Scientist: What is the target, and where does the binder sit?

Colleague: It is a DUF86 domain-containing protein. The site is a largely helical, hydrophobic surface with an acidic patch alongside. Structures and outcomes alike are computed rather than measured, with each change's effect inferred from the predicted interface.

Scientist: The target sequence is: MIDKDIIEAKFDIIERNLKFIEEYYKEKSAKEIERDYRDYQALKFSLFEIVEACIDIANHIISAKRFERAEEYSKMFLVLGKNNVISKELAEKLAKMARFRNFLIHRYGDVNAEYL

The starting 93-residue minibinder is: QFDFDDDDDDDDDDDGFAGLLRANGNKIIIDLLKLAVALAVAVSNLEGDDDEFDFDFDAFDDDDPNVVRKLINPLRKARRLRRARRERRALRQ

Structure prediction before any mutation:
């Protein structure tokens, strides 16, 4: 009997979206992506799917290791850095990136929440 | 501008995702992939085993045009190791 592995499902989401981004955006500049509304929204959505899956996995680790709980994504990345799951430099970069997710939720309101 | 709600709002273009994309290019993807690898290593170690899997993410050159492809390999390795450890743990019960 194989139990469902929620962590594996999250990594499947991460790899699927990384593959999509590599196939469609590897050779495109930021300006090329910004000029096409569909490309821009698809990239944002794929990155949010990756981030959300990473957050779910990180919360599992934080709970299992009894690290400090974080109420927002940016703090959670800093907790991961503090506990050497990731480098402190990467943690700081990711904490800055987490601001754009919260900013987008504010801008799209309730109507666009399902695309985040 | 994606949706029209406010004529004077340029924040999304200057300091949100658009600004991050312009400043970082593909480095956002590299950083997220490094995060994914680190998380895969960490959850693999949670499944229990005397041999810790550790990976030096700082050894990767962010300017290598193949860095994303190269980082996918350790991600998949850590995932396979976790699955193997999880299966061994289930058999010990």
């Amino acid at each position: 009997m194989i139990d469902k592995d929620i962590i594996e499902a999250k990594f499947d989401i991460i790899e699927r979206n990384l593959k999509f981004i590599e196939e469609y955006y590897k050779e495109k500049s930021a300006k090329e992506i910004e000029r096409d509304y569909r490309d821009y929204q698809a990239l944002k959505f794929s990155l949010f799917e990756i981030v959300e899956a990473c957050i779910d996995i990180a919360n599992h680790i934080i709970s299992a290791k009894r690290f400090e709980r974080a109420e927002e994504y940016s703090k959670m990345f800093l907790v991961l850095g503090k506990n050497n799951v990731i480098s402190k430099e990467l943690a700081e970069k990711l904490a800055k990136m987490a601001r754009f997710r919260n900013f987008l939720i504010h801008r799209y309101g309730d109507v666009n929440a399902e695309y985040l | 501008q994606f949706d029209f709600d406010d004529d004077d709002d340029d924040d999304d273009d200057d300091d949100g995702f658009a600004g991050l994309l312009r400043a970082n290019g593909n480095k956002i993807i590299i950083d997220l992939l490094k995060l994914a690898v680190a998380l895969a290593v960490a959850v693999s170690n949670l499944e229990g085993d005397d041999d810790e899997f550790d990976f030096d993410f700082d050894a990767f050159d962010d300017d290598d045009p193949n860095v994303v492809r190269k980082l996918i390999n350790p991600l998949r390795k850590a995932r396979r190791l976790r699955r193997a450890r999880r299966e061994r743990r289930a058999l010990r019960q």

The first variant puts tyrosine in place of binder Asp3, which has no steady contact, and lysine in place of Arg76, which pairs with target Glu15. Is predicted binding weaker?

Colleague: Not weaker, just equivalent. Lysine keeps the salt bridge, so either positive side chain seems to serve. The parent sequence changes only when a variant improves on it.

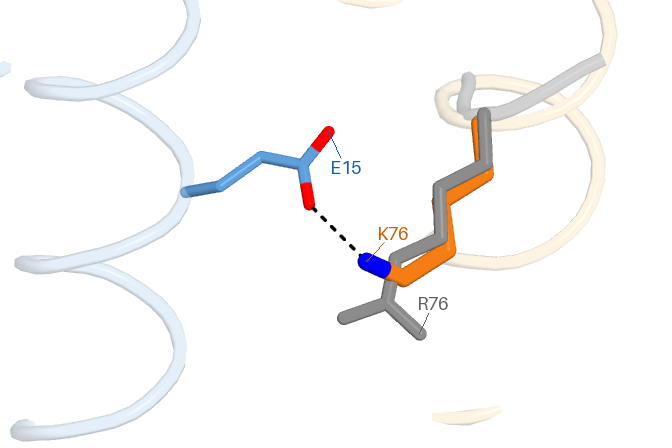
Lysine in place of Arg76 beside target Glu15, with the old side chain gray, the new orange and target residues blue. Dashes in these pictures mark polar contacts in a single prediction; a bond that most other predictions lack is treated as absent in the text.

Scientist: Next come threonine in place of Phe17, glutamate in place of Ile28, histidine in place of Arg76 and phenylalanine in place of Arg83. Phe17 contacts target Tyr40, Leu43, Lys44 and Leu47. True or false: this would outperform the parent sequence.

Colleague: False, it is predicted to underperform. The binder shifts, Thr17 keeps only target Tyr40, Glu28 makes no steady contact, and both arginines' salt bridges vanish. Any of these could contribute.

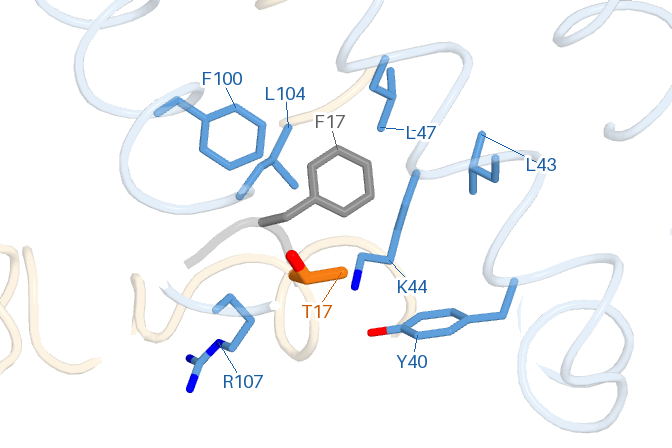
Threonine in place of Phe17, with target Tyr40, Leu47 and Phe100.

Scientist: Take isoleucine in place of Leu32, arginine in place of Val68, phenylalanine in place of Arg82 and valine in place of Arg86. Leu32 touches target Ile50 and Val51, Val68 meets target Glu22, and both arginines pair with target Asp5. How does predicted affinity change?

Colleague: It rises, making this the parent sequence. In a shifted pose, Ile32 meets target Leu47, Met97 and Phe100, while Phe82, on the third helix, spreads across target Ile2, Ile7 and Phe11. Added hydrophobic burial may help, though no substitution is isolated.

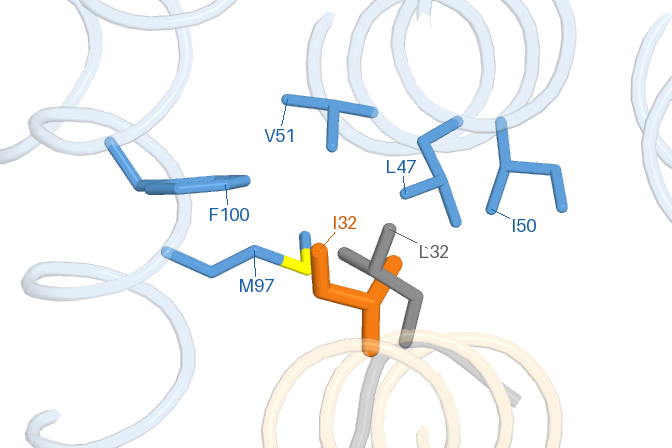
Isoleucine in place of Leu32, old binder overlaid on the new pose, with target Leu47, Met97 and Phe100.

Scientist: Now valine in place of Ala40, glutamate in place of Ala42, methionine in place of Phe57 and aspartate in place of Pro65. Ala40 touches target Phe11, and Ala42 grazes target Val85 and Ile86. Would expected binding rise or fall?

Colleague: Fall, most likely. Val40 keeps its contact, but Glu42 presses a charge against target Ile86, which may be costly.

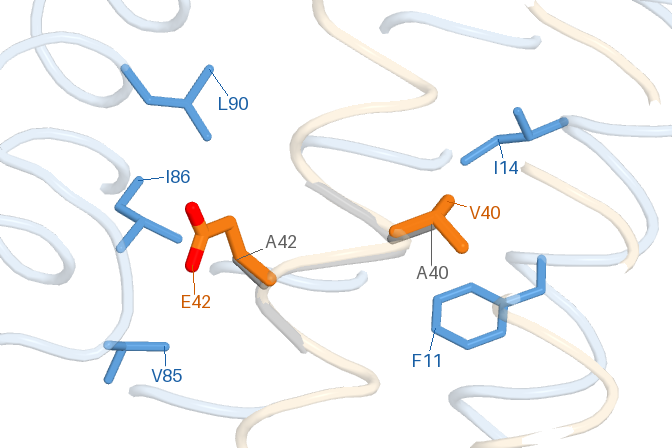
Glutamate in place of Ala42 and valine in place of Ala40, with target Phe11 and Ile86.

Scientist: Consider serine in place of Phe17, phenylalanine in place of both Ile28 and Ala36, and tryptophan in place of Ile32. Phe17 nestles between target Tyr40 and Phe100, and Ala36 touches target Ile14. Is that a predicted improvement?

Colleague: No, a step backward. The new rings find hydrophobic partners, but Ser17 loses contact, which plausibly outweighs them.

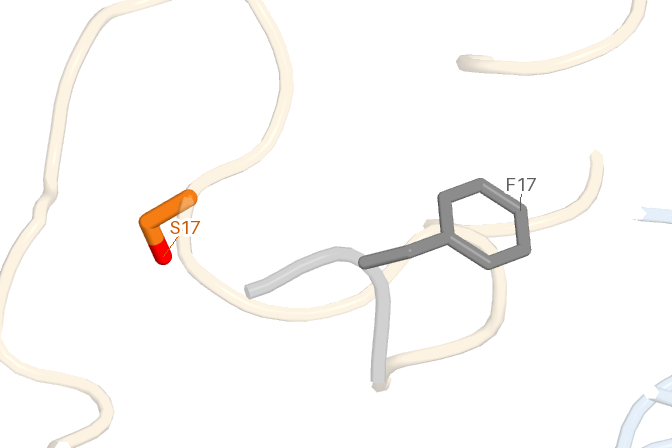
Serine in place of Phe17, old binder overlaid on the new pose.

Scientist: What about asparagine in place of Ala36, beside target Ile14, and methionine in place of Arg69, which pairs with target Glu22? Is binding weaker?

Colleague: Yes, predicted to be weaker. Asn36 sets a polar amide against target Ile50 and Cys54, and Met69 cannot form the salt bridge. Either could hurt.

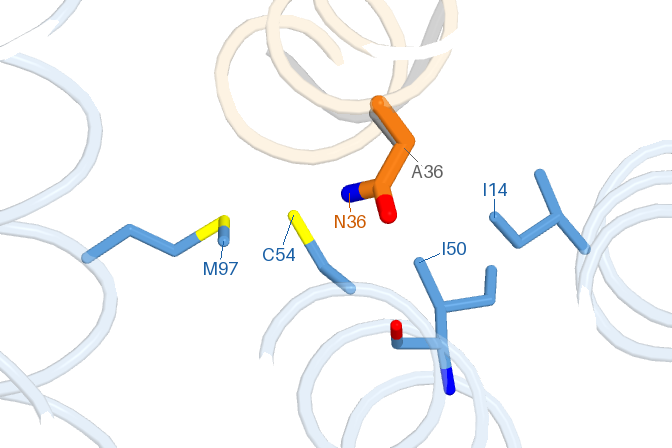
Asparagine in place of Ala36, with target Ile14, Ile50 and Cys54.

Scientist: Next are glutamate in place of Leu46, which touches target Ile2, Ile61, Lys65 and Val85, and histidine in place of Arg69. True or false: this would beat the parent sequence.

Colleague: False, it is expected to underperform. The binder moves, and Glu46 pairs with target Lys65, apparently too little to offset lost hydrophobic packing and Arg69's salt bridge.

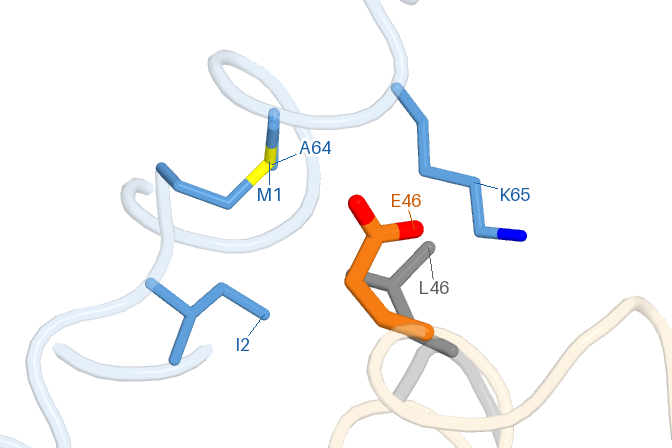
Glutamate in place of Leu46, old binder overlaid on the new pose, with target Ile2 and Lys65.

Scientist: Take leucine in place of Asp14, which has no steady partner, and methionine in place of Phe57, a loop residue brushing target Lys93. What does predicted affinity do?

Colleague: It rises, and both substitutions join the parent sequence. Met57 rests against target Lys93, while Leu14 remains unengaged. These contacts hardly explain the gain.

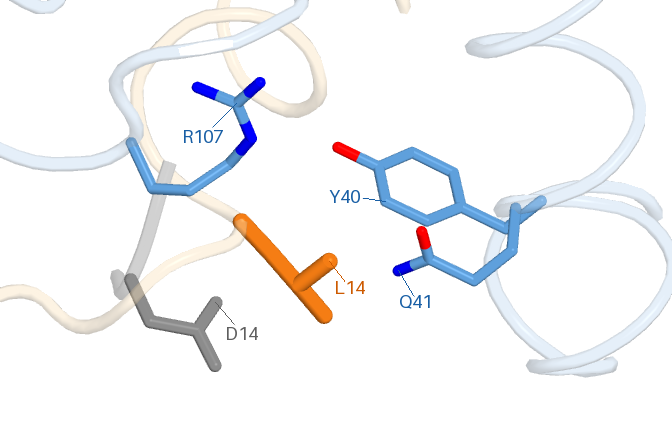
Leucine in place of Asp14, with target Tyr40, Gln41 and Arg107.

Scientist: Would tyrosine in place of Asn24 and glutamate in place of Asp51, both lacking steady contacts, raise or lower expected binding?

Colleague: Neither, most likely. Tyr24 reaches target Tyr115, seemingly too peripheral to matter.

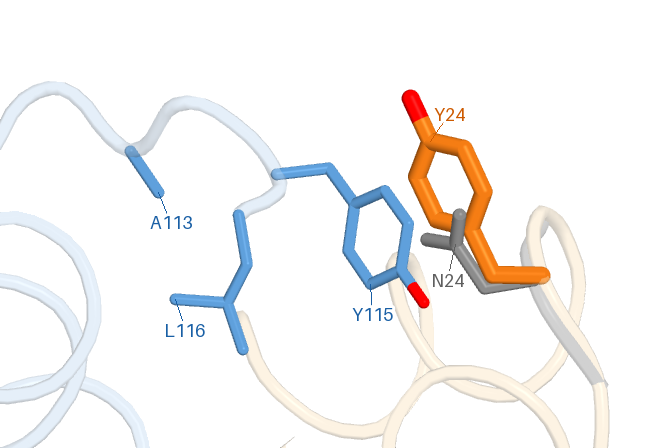
Tyrosine in place of Asn24, with target Tyr115.

Scientist: Now glutamine in place of Leu39, which touches target Cys54, Ile57 and Leu94, and tyrosine in place of Arg79, which bridges target Glu8, Asp12 and Glu15. Is that a predicted improvement?

Colleague: No, a large step backward. The pose changes and both new residues form hydrogen bonds, but these probably cannot repay burying an amide and losing the salt bridges.

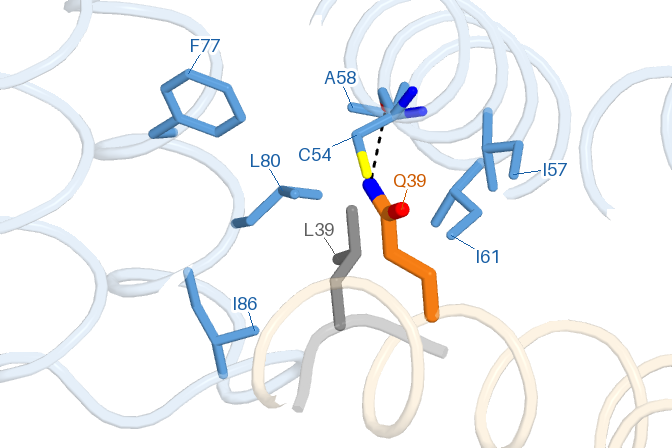
Glutamine in place of Leu39, with target Cys54, Ile57 and Ile61.

Scientist: Consider serine in place of Arg22, tryptophan in place of Ala40, glutamine in place of Leu46 and leucine in place of Glu47. Their target partners include Glu34, Phe11, Ile61 and Ile2, respectively. Is predicted binding weaker?

Colleague: Yes, far weaker. Trp40 lodges among target Ile7, Phe11 and Ile57, possibly crowding its neighbors. Arg22's salt bridge and some of Leu46's packing also disappear.

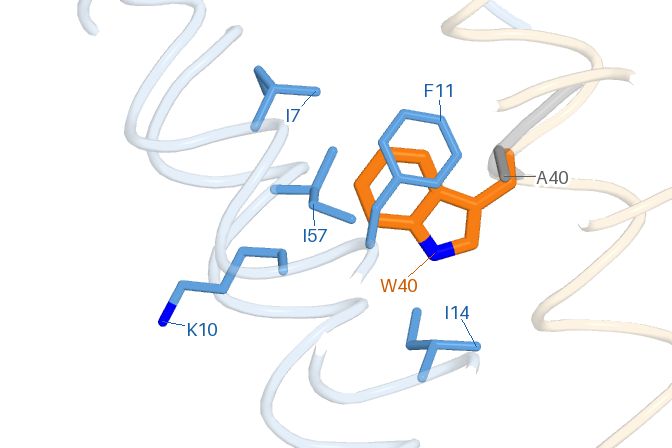
Tryptophan in place of Ala40, with target Ile7, Phe11 and Ile57.

Scientist: Next are aspartate in place of Gln1, glutamate in place of Leu14, tyrosine in place of Asn24 and asparagine in place of Leu35. Only Leu35 has steady contacts, with target Lys93 and Met97. True or false: this would outperform the parent sequence.

Colleague: False, they are predicted to tie. Asn35 keeps those partners and adds target Leu94, suggesting a tolerant position.

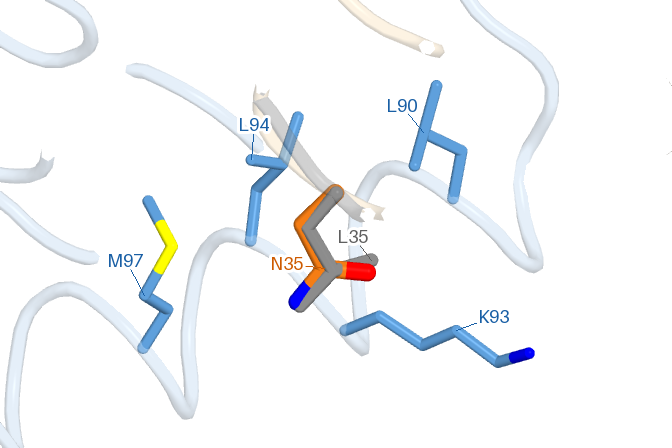
Asparagine in place of Leu35, with target Lys93, Leu94 and Met97.

Scientist: Describe predicted affinity with tyrosine in place of Phe4 and glutamate in place of Asp15, neither currently engaged.

Colleague: It holds steady. Binder Glu15 only skims target Tyr40, presumably adding little.

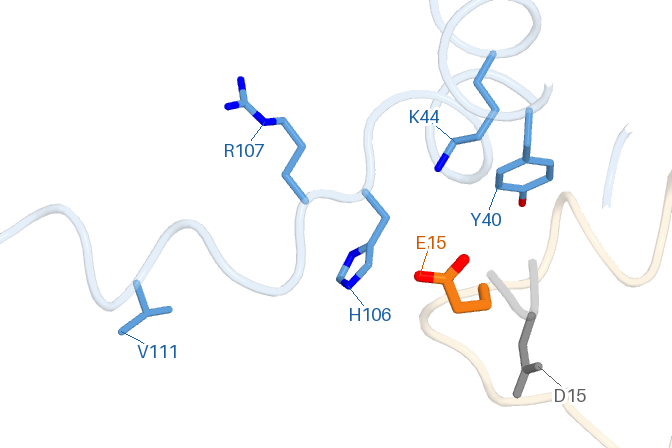
Glutamate in place of Asp15, with target Tyr40 and Lys44.

Scientist: Take arginine in place of Phe4, tyrosine in place of Leu14, lysine in place of Phe17 and aspartate in place of Ile72. Phe17 fills its hydrophobic pocket, and Ile72 touches target Leu18 and Lys19. Would this raise or lower expected binding?

Colleague: Lower it, most likely. The binder shifts, Lys17 loses contact, and Asp72 approaches target Glu15. Lost packing and charge repulsion are both plausible causes.

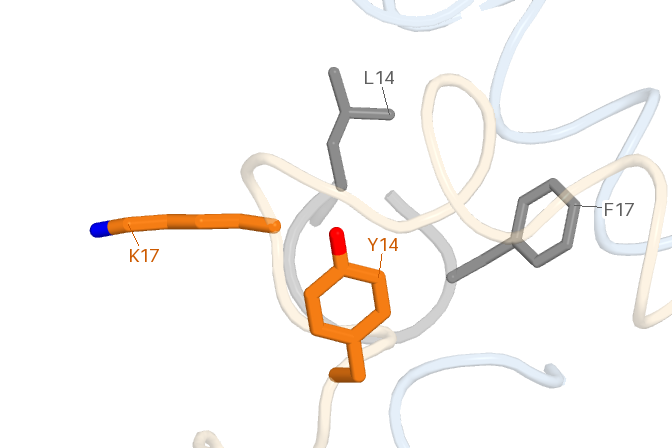
Lysine in place of Phe17 and tyrosine in place of Leu14, old binder overlaid on the new pose.

Scientist: Now leucine in place of Phe17, tyrosine in place of Ile32, and arginine in place of both Ala36 and Ile72. Their target partners include Leu47, Met97, Ile14 and Leu18, respectively. Is improvement predicted?

Colleague: No, a large setback. In an altered pose, Leu17 misses target Leu43 and Leu47, Arg72 disengages, and Arg36 lies against target Phe11, Ile14 and Leu18, probably poor surroundings for a charge.

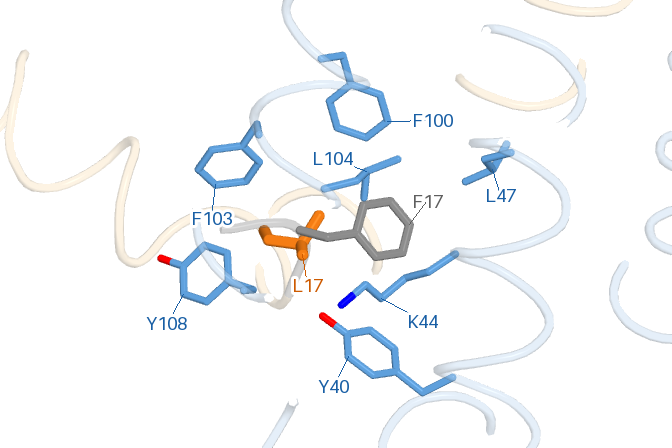
Leucine in place of Phe17, with target Tyr40, Leu47 and Phe100.

Scientist: Do alanine in place of the unengaged Leu14 and phenylalanine in place of Leu35, beside target Lys93 and Met97, weaken predicted binding?

Colleague: No, it is equivalent. Phe35 touches the same residues asparagine does, again suggesting tolerance.

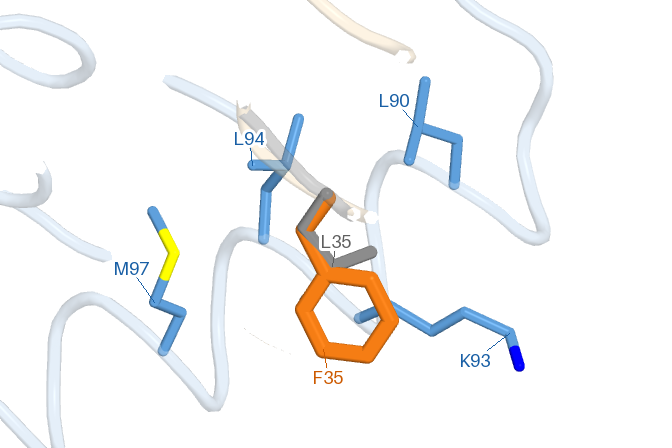
Phenylalanine in place of Leu35, with target Lys93, Leu94 and Met97.

Scientist: Consider isoleucine in place of the unengaged Asp15 and tyrosine in place of Ala36, beside target Ile14. True or false: this would beat the parent sequence.

Colleague: False, it is predicted to underperform. Tyr36 hydrogen-bonds to target Glu15, but the binder shifts, perhaps to accommodate the bulk.

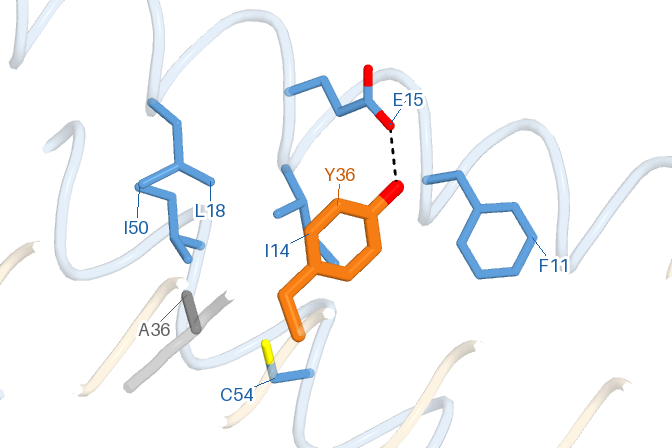
Tyrosine in place of Ala36, with target Phe11, Ile14 and Glu15.

Scientist: Which design comes out best?

Colleague: The predictions favor the one carrying Leu14, Ile32, Met57, Arg68, Phe82 and Val86, whose interface is modelled confidently: QFDFDDDDDDDDDLDGFAGLLRANGNKIIIDILKLAVALAVAVSNLEGDDDEFDFDMDAFDDDDPNVRRKLINPLRKARRLFRARVERRALRQ

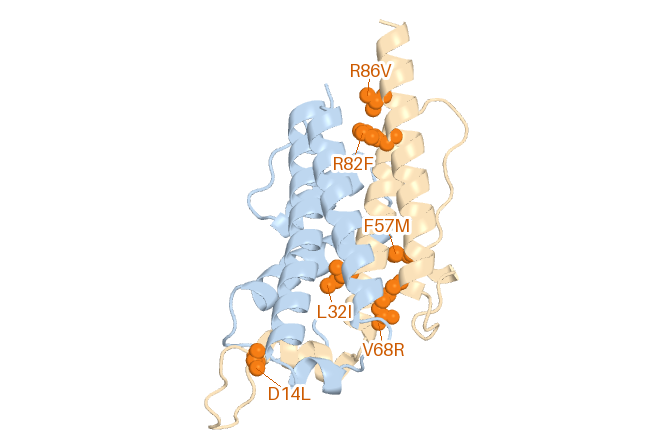
The final complex, target pale blue and binder pale orange, with side chains that differ from the start as orange spheres.

Scientist: What does this target want from a binder?

Colleague: The predictions favor a hydrophobic face: an aromatic ring at binder position 17, aliphatic side chains at 32, 39, 46 and 72, and small alanines at 36 and 40. They also favor phenylalanine at 82 and positive charges at 76, 79 and 83, facing target Glu8, Asp12 and Glu15. Binder positions 14 and 35 look permissive. Since the substitutions come in groups, each preference is an inference, but the predictions argue against enlarging those alanines, making the hydrophobic core polar, or giving up salt bridges to those acids.